# Reshaping a nanobody against N,N-dimethylformamidase

The starting design is a nanobody that rests all three of its binding loops, the CDRs, on a mostly helical face of the alpha subunit of bacterial N,N-dimethylformamidase.

The target sequence is: MTEASESCVRDPSNYRDRSADWYAFYDERRRKEIIDIIDEHPEIVEEHAANPFGYRKHPSPYLQRVHNYFRMQPTFGKYYIYSEREWDAYRIATIREFGELPELGDERFKTEEEAMHAVFLRRIEDVRAELA

The starting nanobody, numbered sequentially rather than by an antibody scheme, is: QVQLVESGGGLVQAGGSLKVSCAASGRKLYFYNLAWFRQAPGKEREFVSGISFARRTEYADSVKGRFTISRDNTKNTVSLQMDSLKPEDTAVYYCAATDFSKRRSYGEDGMDYWGQGTQVTVSS

CDR1 sits by the target's Val45 and Glu46, CDR2 lies along the helix bearing Leu121 and Glu125, and CDR3 reaches Ile38, Asp39 and Arg128. Every structure and outcome here is a computer prediction, with nothing measured at the bench. Each round modifies the best design so far, called the reference.

## 1. What does tryptophan do in place of Ala54?

Ala54 in CDR2 nestles against the target's Leu121, Arg122 and Glu125. With tryptophan, computed binding goes down sharply. No reliable pose emerges, probably because the large ring cannot fit so close to the helix.

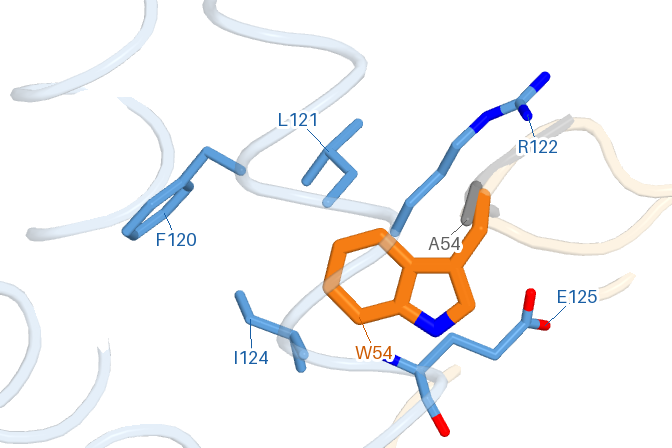
Tryptophan (orange) in place of Ala54 (gray), overlaid on the earlier pose, with target residues including Leu121, Arg122 and Glu125 in blue. In every panel, a dashed line is a polar contact in that particular model; only those that persist from model to model count as bonds in the text.

## 2. How does glutamine fare in place of Ser101?

Ser101 in CDR3 touches target Asp39 and makes a backbone hydrogen bond to target Arg128. Computed binding falls a long way, and the nanobody's placement becomes uncertain. The contacts do not explain why.

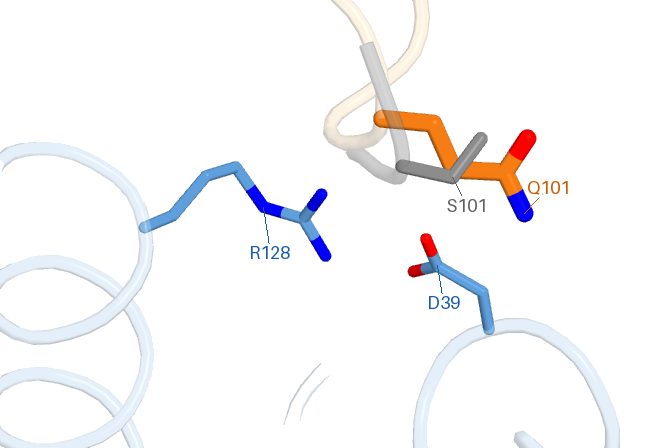
Glutamine in place of Ser101, beside target Asp39 and Arg128.

## 3. What about arginine in place of Ser101?

The same serine, next to target Asp39 and Arg128, is replaced. Computed binding goes up, making this the reference. Arginine keeps both contacts and adds a hydrogen bond to the backbone of Asp39. That bond, and a positive charge near an acidic residue, may account for the gain.

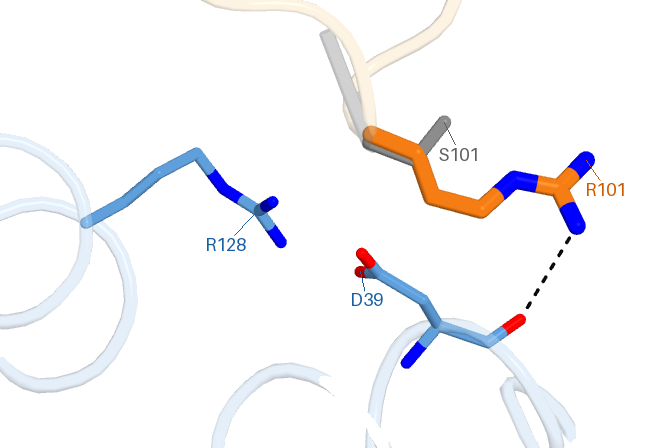
Arginine in place of Ser101, beside target Asp39 and Arg128.

## 4. What happens with tyrosine in place of Arg101?

Arg101 hydrogen-bonds to target Asp39 and, through the backbone, Arg128. Tyrosine sends computed binding far down, leaving no dependable pose. A stiff, neutral ring presumably cannot reproduce arginine's flexible reach and charge.

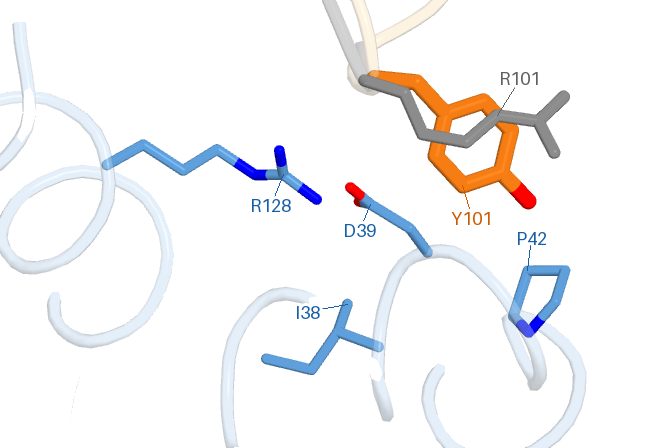
Tyrosine in place of Arg101, with target Ile38, Asp39, Pro42 and Arg128.

## 5. What does leucine do in place of Ser52?

Ser52 in CDR2 hydrogen-bonds to target Glu125. Computed binding drops steeply, and the complex cannot be modelled with confidence. Leucine has no hydroxyl to offer and likely pushes nonpolar bulk against the carboxylate.

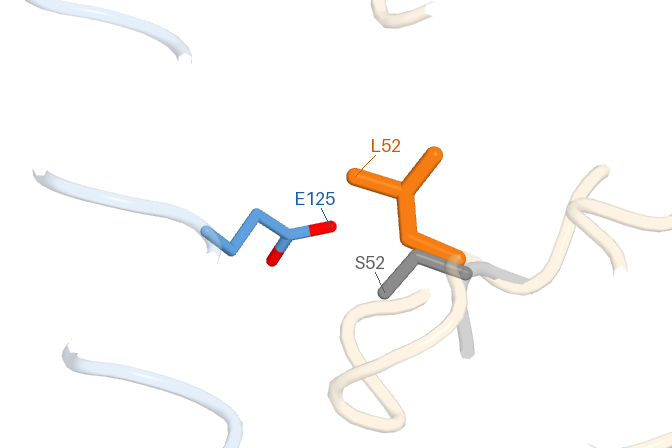
Leucine in place of Ser52, overlaid on the earlier pose near target Glu125.

## 6. How about valine in place of Ala54?

Alanine meets target Leu121, Arg122 and Glu125 with only a methyl side chain. Valine takes computed binding far down, again without a trustworthy pose. Together with tryptophan, this suggests there is little room even for a small branch.

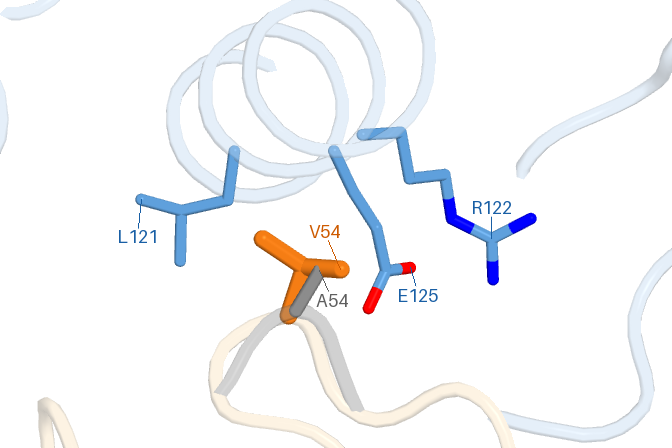
Valine in place of Ala54, overlaid on the earlier pose near target Leu121, Arg122 and Glu125.

## 7. What comes of leucine in place of Phe31?

Phe31 in CDR1 leans on target Val45 and Glu46. Computed binding rises, and Leu31 joins Arg101 in the reference. Leucine keeps the Val45 contact while the binder's Tyr30 picks up Glu46, although CDR3 loses touch with target Pro42 and Ala132. The smaller side chain may let CDR1 settle more comfortably.

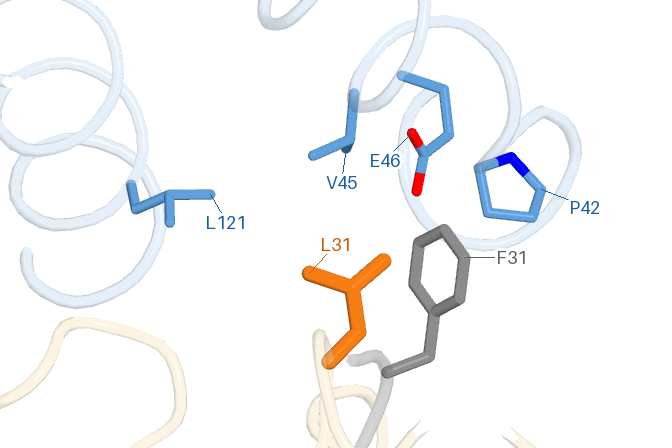
Leucine in place of Phe31, with target Pro42, Val45, Glu46 and Leu121.

## 8. And leucine in place of Phe53?

Phe53 in CDR2 spans target Leu121, Ile124 and Glu125. Here computed binding goes down. Leucine reaches only Leu121, and new contacts from the binder's Ala54 and Phe100 apparently cannot make up for the ring's coverage.

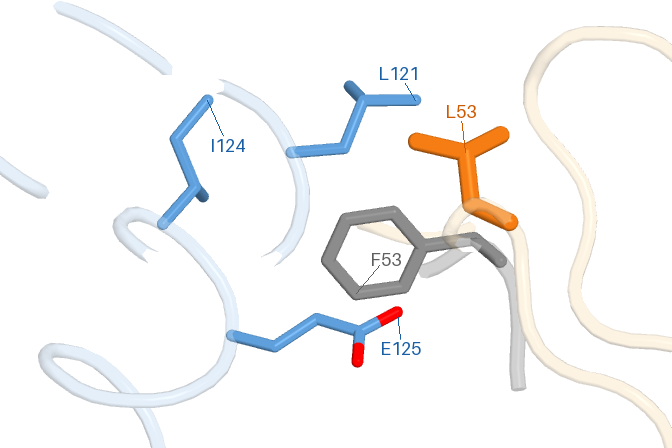
Leucine in place of Phe53, with target Leu121, Ile124 and Glu125.

## 9. What does lysine do in place of Arg55?

Arg55 in CDR2 lies against Glu107, in a target loop, and forms a salt bridge with it. Computed binding holds about level, so the reference stays. Lysine makes the same contacts, suggesting that the two cations are interchangeable here.

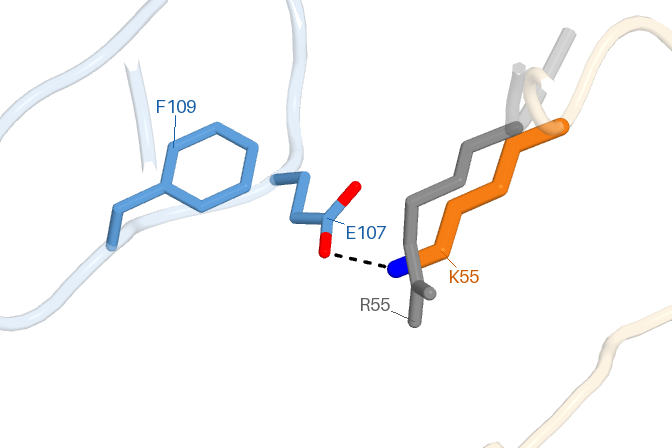
Lysine in place of Arg55, near target Glu107 and Phe109.

## 10. What about alanine in place of Ser52, with aspartate in place of both Arg55 and Arg104?

Ser52 hydrogen-bonds to target Glu125, Arg104 in CDR3 forms a salt bridge with it, and Arg55 pairs with target Glu107. Computed binding plunges, and no credible pose remains. Repulsion between the new aspartates and the target's glutamates is plausible, but no single substitution can be blamed.

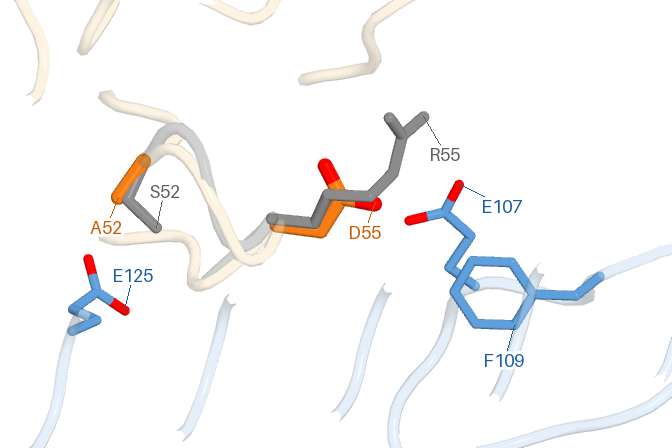
Aspartate in place of Arg55 and alanine in place of Ser52, overlaid on the earlier pose near target Glu107, Phe109 and Glu125.

## 11. How does leucine fare in place of Phe100?

In the reference, Phe100 of CDR3 presses against target Ile38 and Ile124. Computed binding goes down heavily. Leucine only grazes target Ile38, Asp39 and Arg128, and the binder's Arg101 loses its hydrogen bond to Asp39. The ring may both cover a nonpolar patch and position its neighbor.

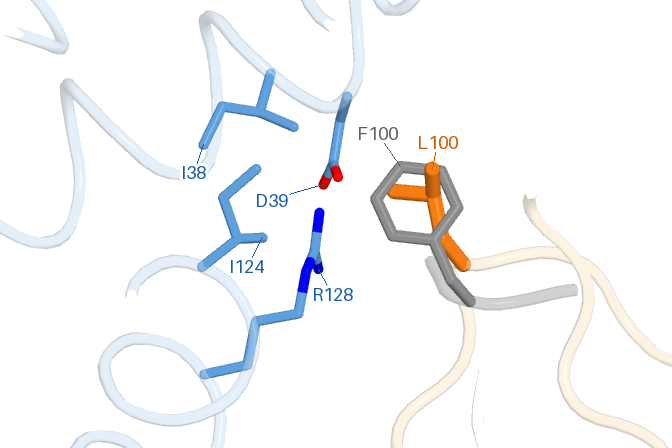
Leucine in place of Phe100, with target Ile38, Asp39, Ile124 and Arg128.

## 12. What happens with valine in place of Tyr30?

Tyr30 in CDR1 contacts target Val45 and Glu46 and hydrogen-bonds to His117. Computed binding hardly moves, and the reference keeps tyrosine. Valine makes no consistent contact, so the tyrosine's interactions seem to contribute little overall.

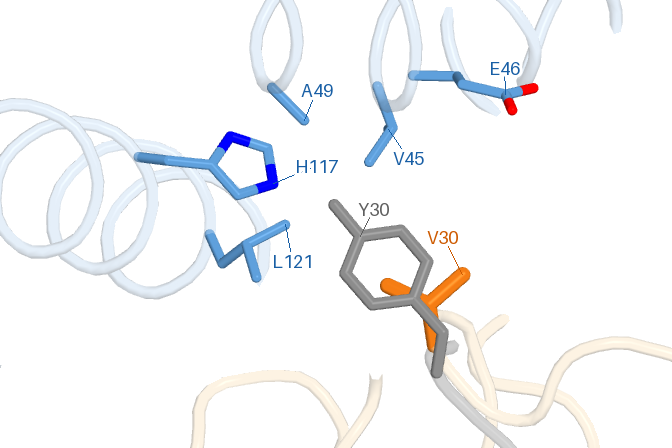
Valine in place of Tyr30, near target Val45, Glu46 and His117.

## 13. What does valine do in place of Phe53?

Phe53 still covers target Leu121, Ile124 and Glu125. The substitution lowers computed binding. Like leucine, valine retains only Leu121, while the binder's Ala54 and Phe100 gain contacts. Being hydrophobic is apparently not enough without the ring's breadth.

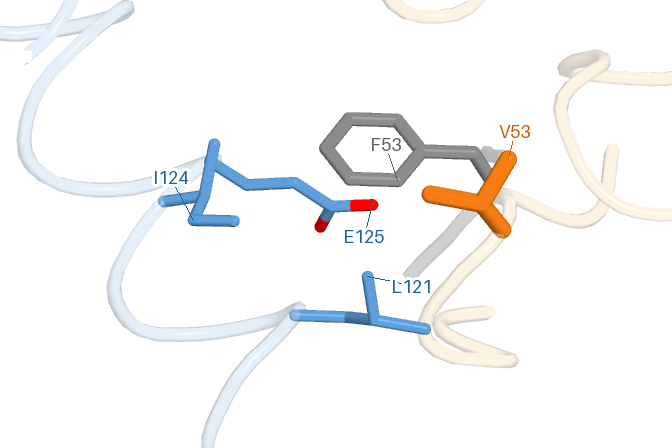
Valine in place of Phe53, with target Leu121, Ile124 and Glu125.

## 14. What about isoleucine in place of Arg56, arginine in place of Phe100 and glutamate in place of Arg101?

Arg56 in CDR2 forms salt bridges with target Glu125 and Asp126 and hydrogen-bonds to Tyr79, despite the like charges of nearby Lys78 and Arg122. Phe100 meets target Ile38 and Ile124, and Arg101 meets target Asp39 and Arg128.

Computed binding goes far down, with no convincing pose. Lost salt bridges, a charge on a nonpolar patch and an acid beside Asp39 could each contribute, but this round cannot separate them.

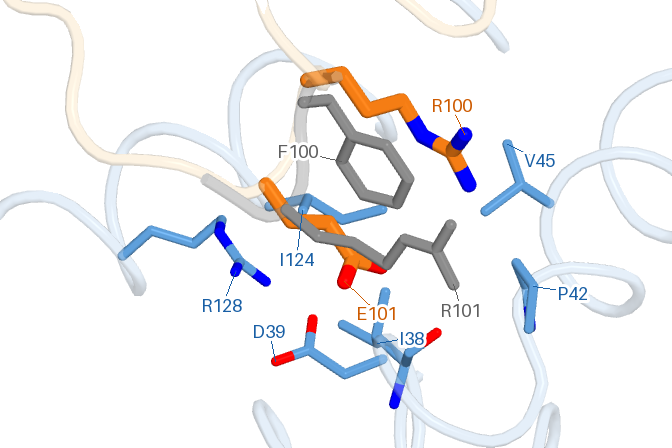
Arginine in place of Phe100 and glutamate in place of Arg101, overlaid on the earlier pose near target Ile38, Asp39, Ile124 and Arg128.

## 15. What comes of glycine in place of Arg55?

Arg55 holds its salt bridge to target Glu107. With glycine, computed binding goes up, and Gly55 enters the reference. It only brushes Glu107, while the binder's Phe100 regains target Pro42. The salt bridge appears dispensable, and glycine's backbone freedom may help the nanobody seat itself.

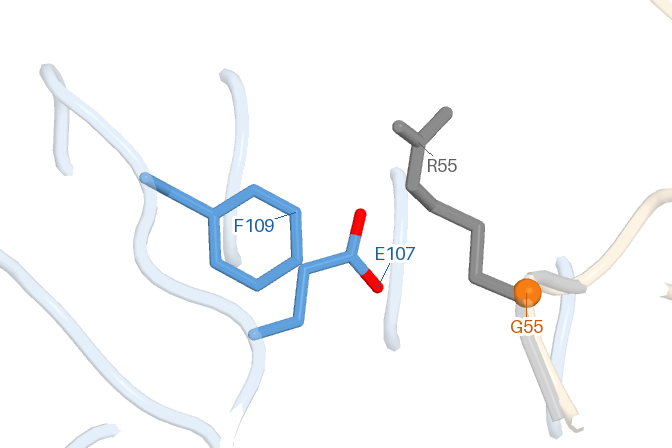
Glycine in place of Arg55, near target Glu107 and Phe109.

## 16. What about proline in place of Lys28, isoleucine in place of Leu29 and tyrosine in place of Met111?

Lys28 and Leu29 in CDR1 and Met111 in CDR3 have no persistent target contact in the reference, although Lys28 paired with target Glu46 at the start. Computed binding climbs, and all three substitutions are kept.

Pro28 skims Glu46, and the other two still make no lasting contact. Elsewhere, Tyr30 gains target Ala49, Leu31 gains target Glu46, and framework Arg71 forms a salt bridge with target Glu107. Tyr30 loses its hydrogen bond to target His117, and Arg104 its salt bridge to target Glu125. The benefit may come indirectly through loop shape, and cannot be assigned to any one substitution.

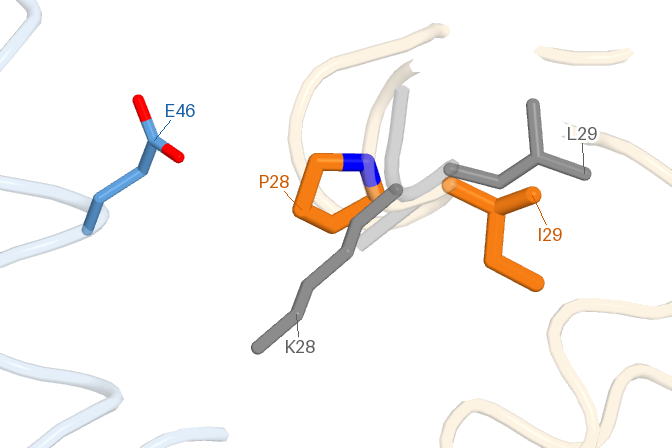
Proline in place of Lys28 and isoleucine in place of Leu29, near target Glu46, with the old binder overlaid on the new pose.

## What the predictions favor

The best design comes from round 16 and carries Pro28, Ile29, Leu31, Gly55, Arg101 and Tyr111. Its computed binding is far above that of the starting design, and its interface is predicted with confidence.

Its sequence is: QVQLVESGGGLVQAGGSLKVSCAASGRPIYLYNLAWFRQAPGKEREFVSGISFAGRTEYADSVKGRFTISRDNTKNTVSLQMDSLKPEDTAVYYCAATDFRKRRSYGEDGYDYWGQGTQVTVSS

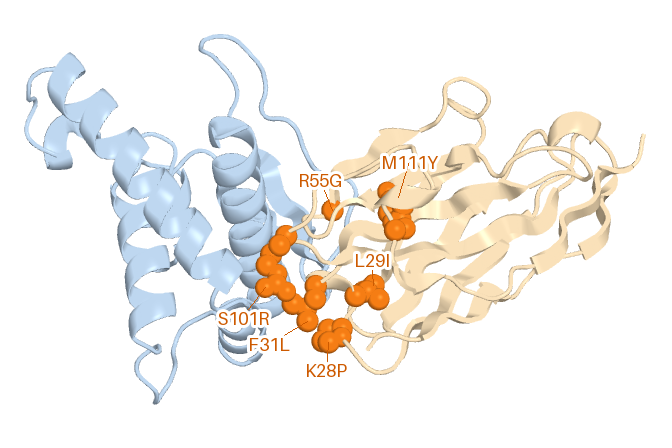
The final complex, with the target in pale blue, the binder in pale orange and side chains that differ from the start as orange spheres.

The predictions favor a binder that covers this target's nonpolar patches with aromatic rings and meets the surrounding acids with hydrogen bond donors and positive charge. In CDR2, that means phenylalanine at 53 over target Leu121 and Ile124, a small polar serine at 52 and a compact alanine at 54. Arg56 pairs with target Glu125 and Asp126, though it is never changed alone. In CDR3, it means phenylalanine at 100 against target Ile38 and arginine at 101 beside target Asp39.

Other binder positions are more forgiving: leucine is preferred to phenylalanine at 31, glycine to arginine at 55, and position 30 tolerates valine. The predictions argue against extra bulk at 52 or 54, smaller aliphatic side chains at 53 or 100, and glutamine or tyrosine at 101. Acidic residues facing this acidic surface also look unfavorable, although that evidence comes only from combined substitutions.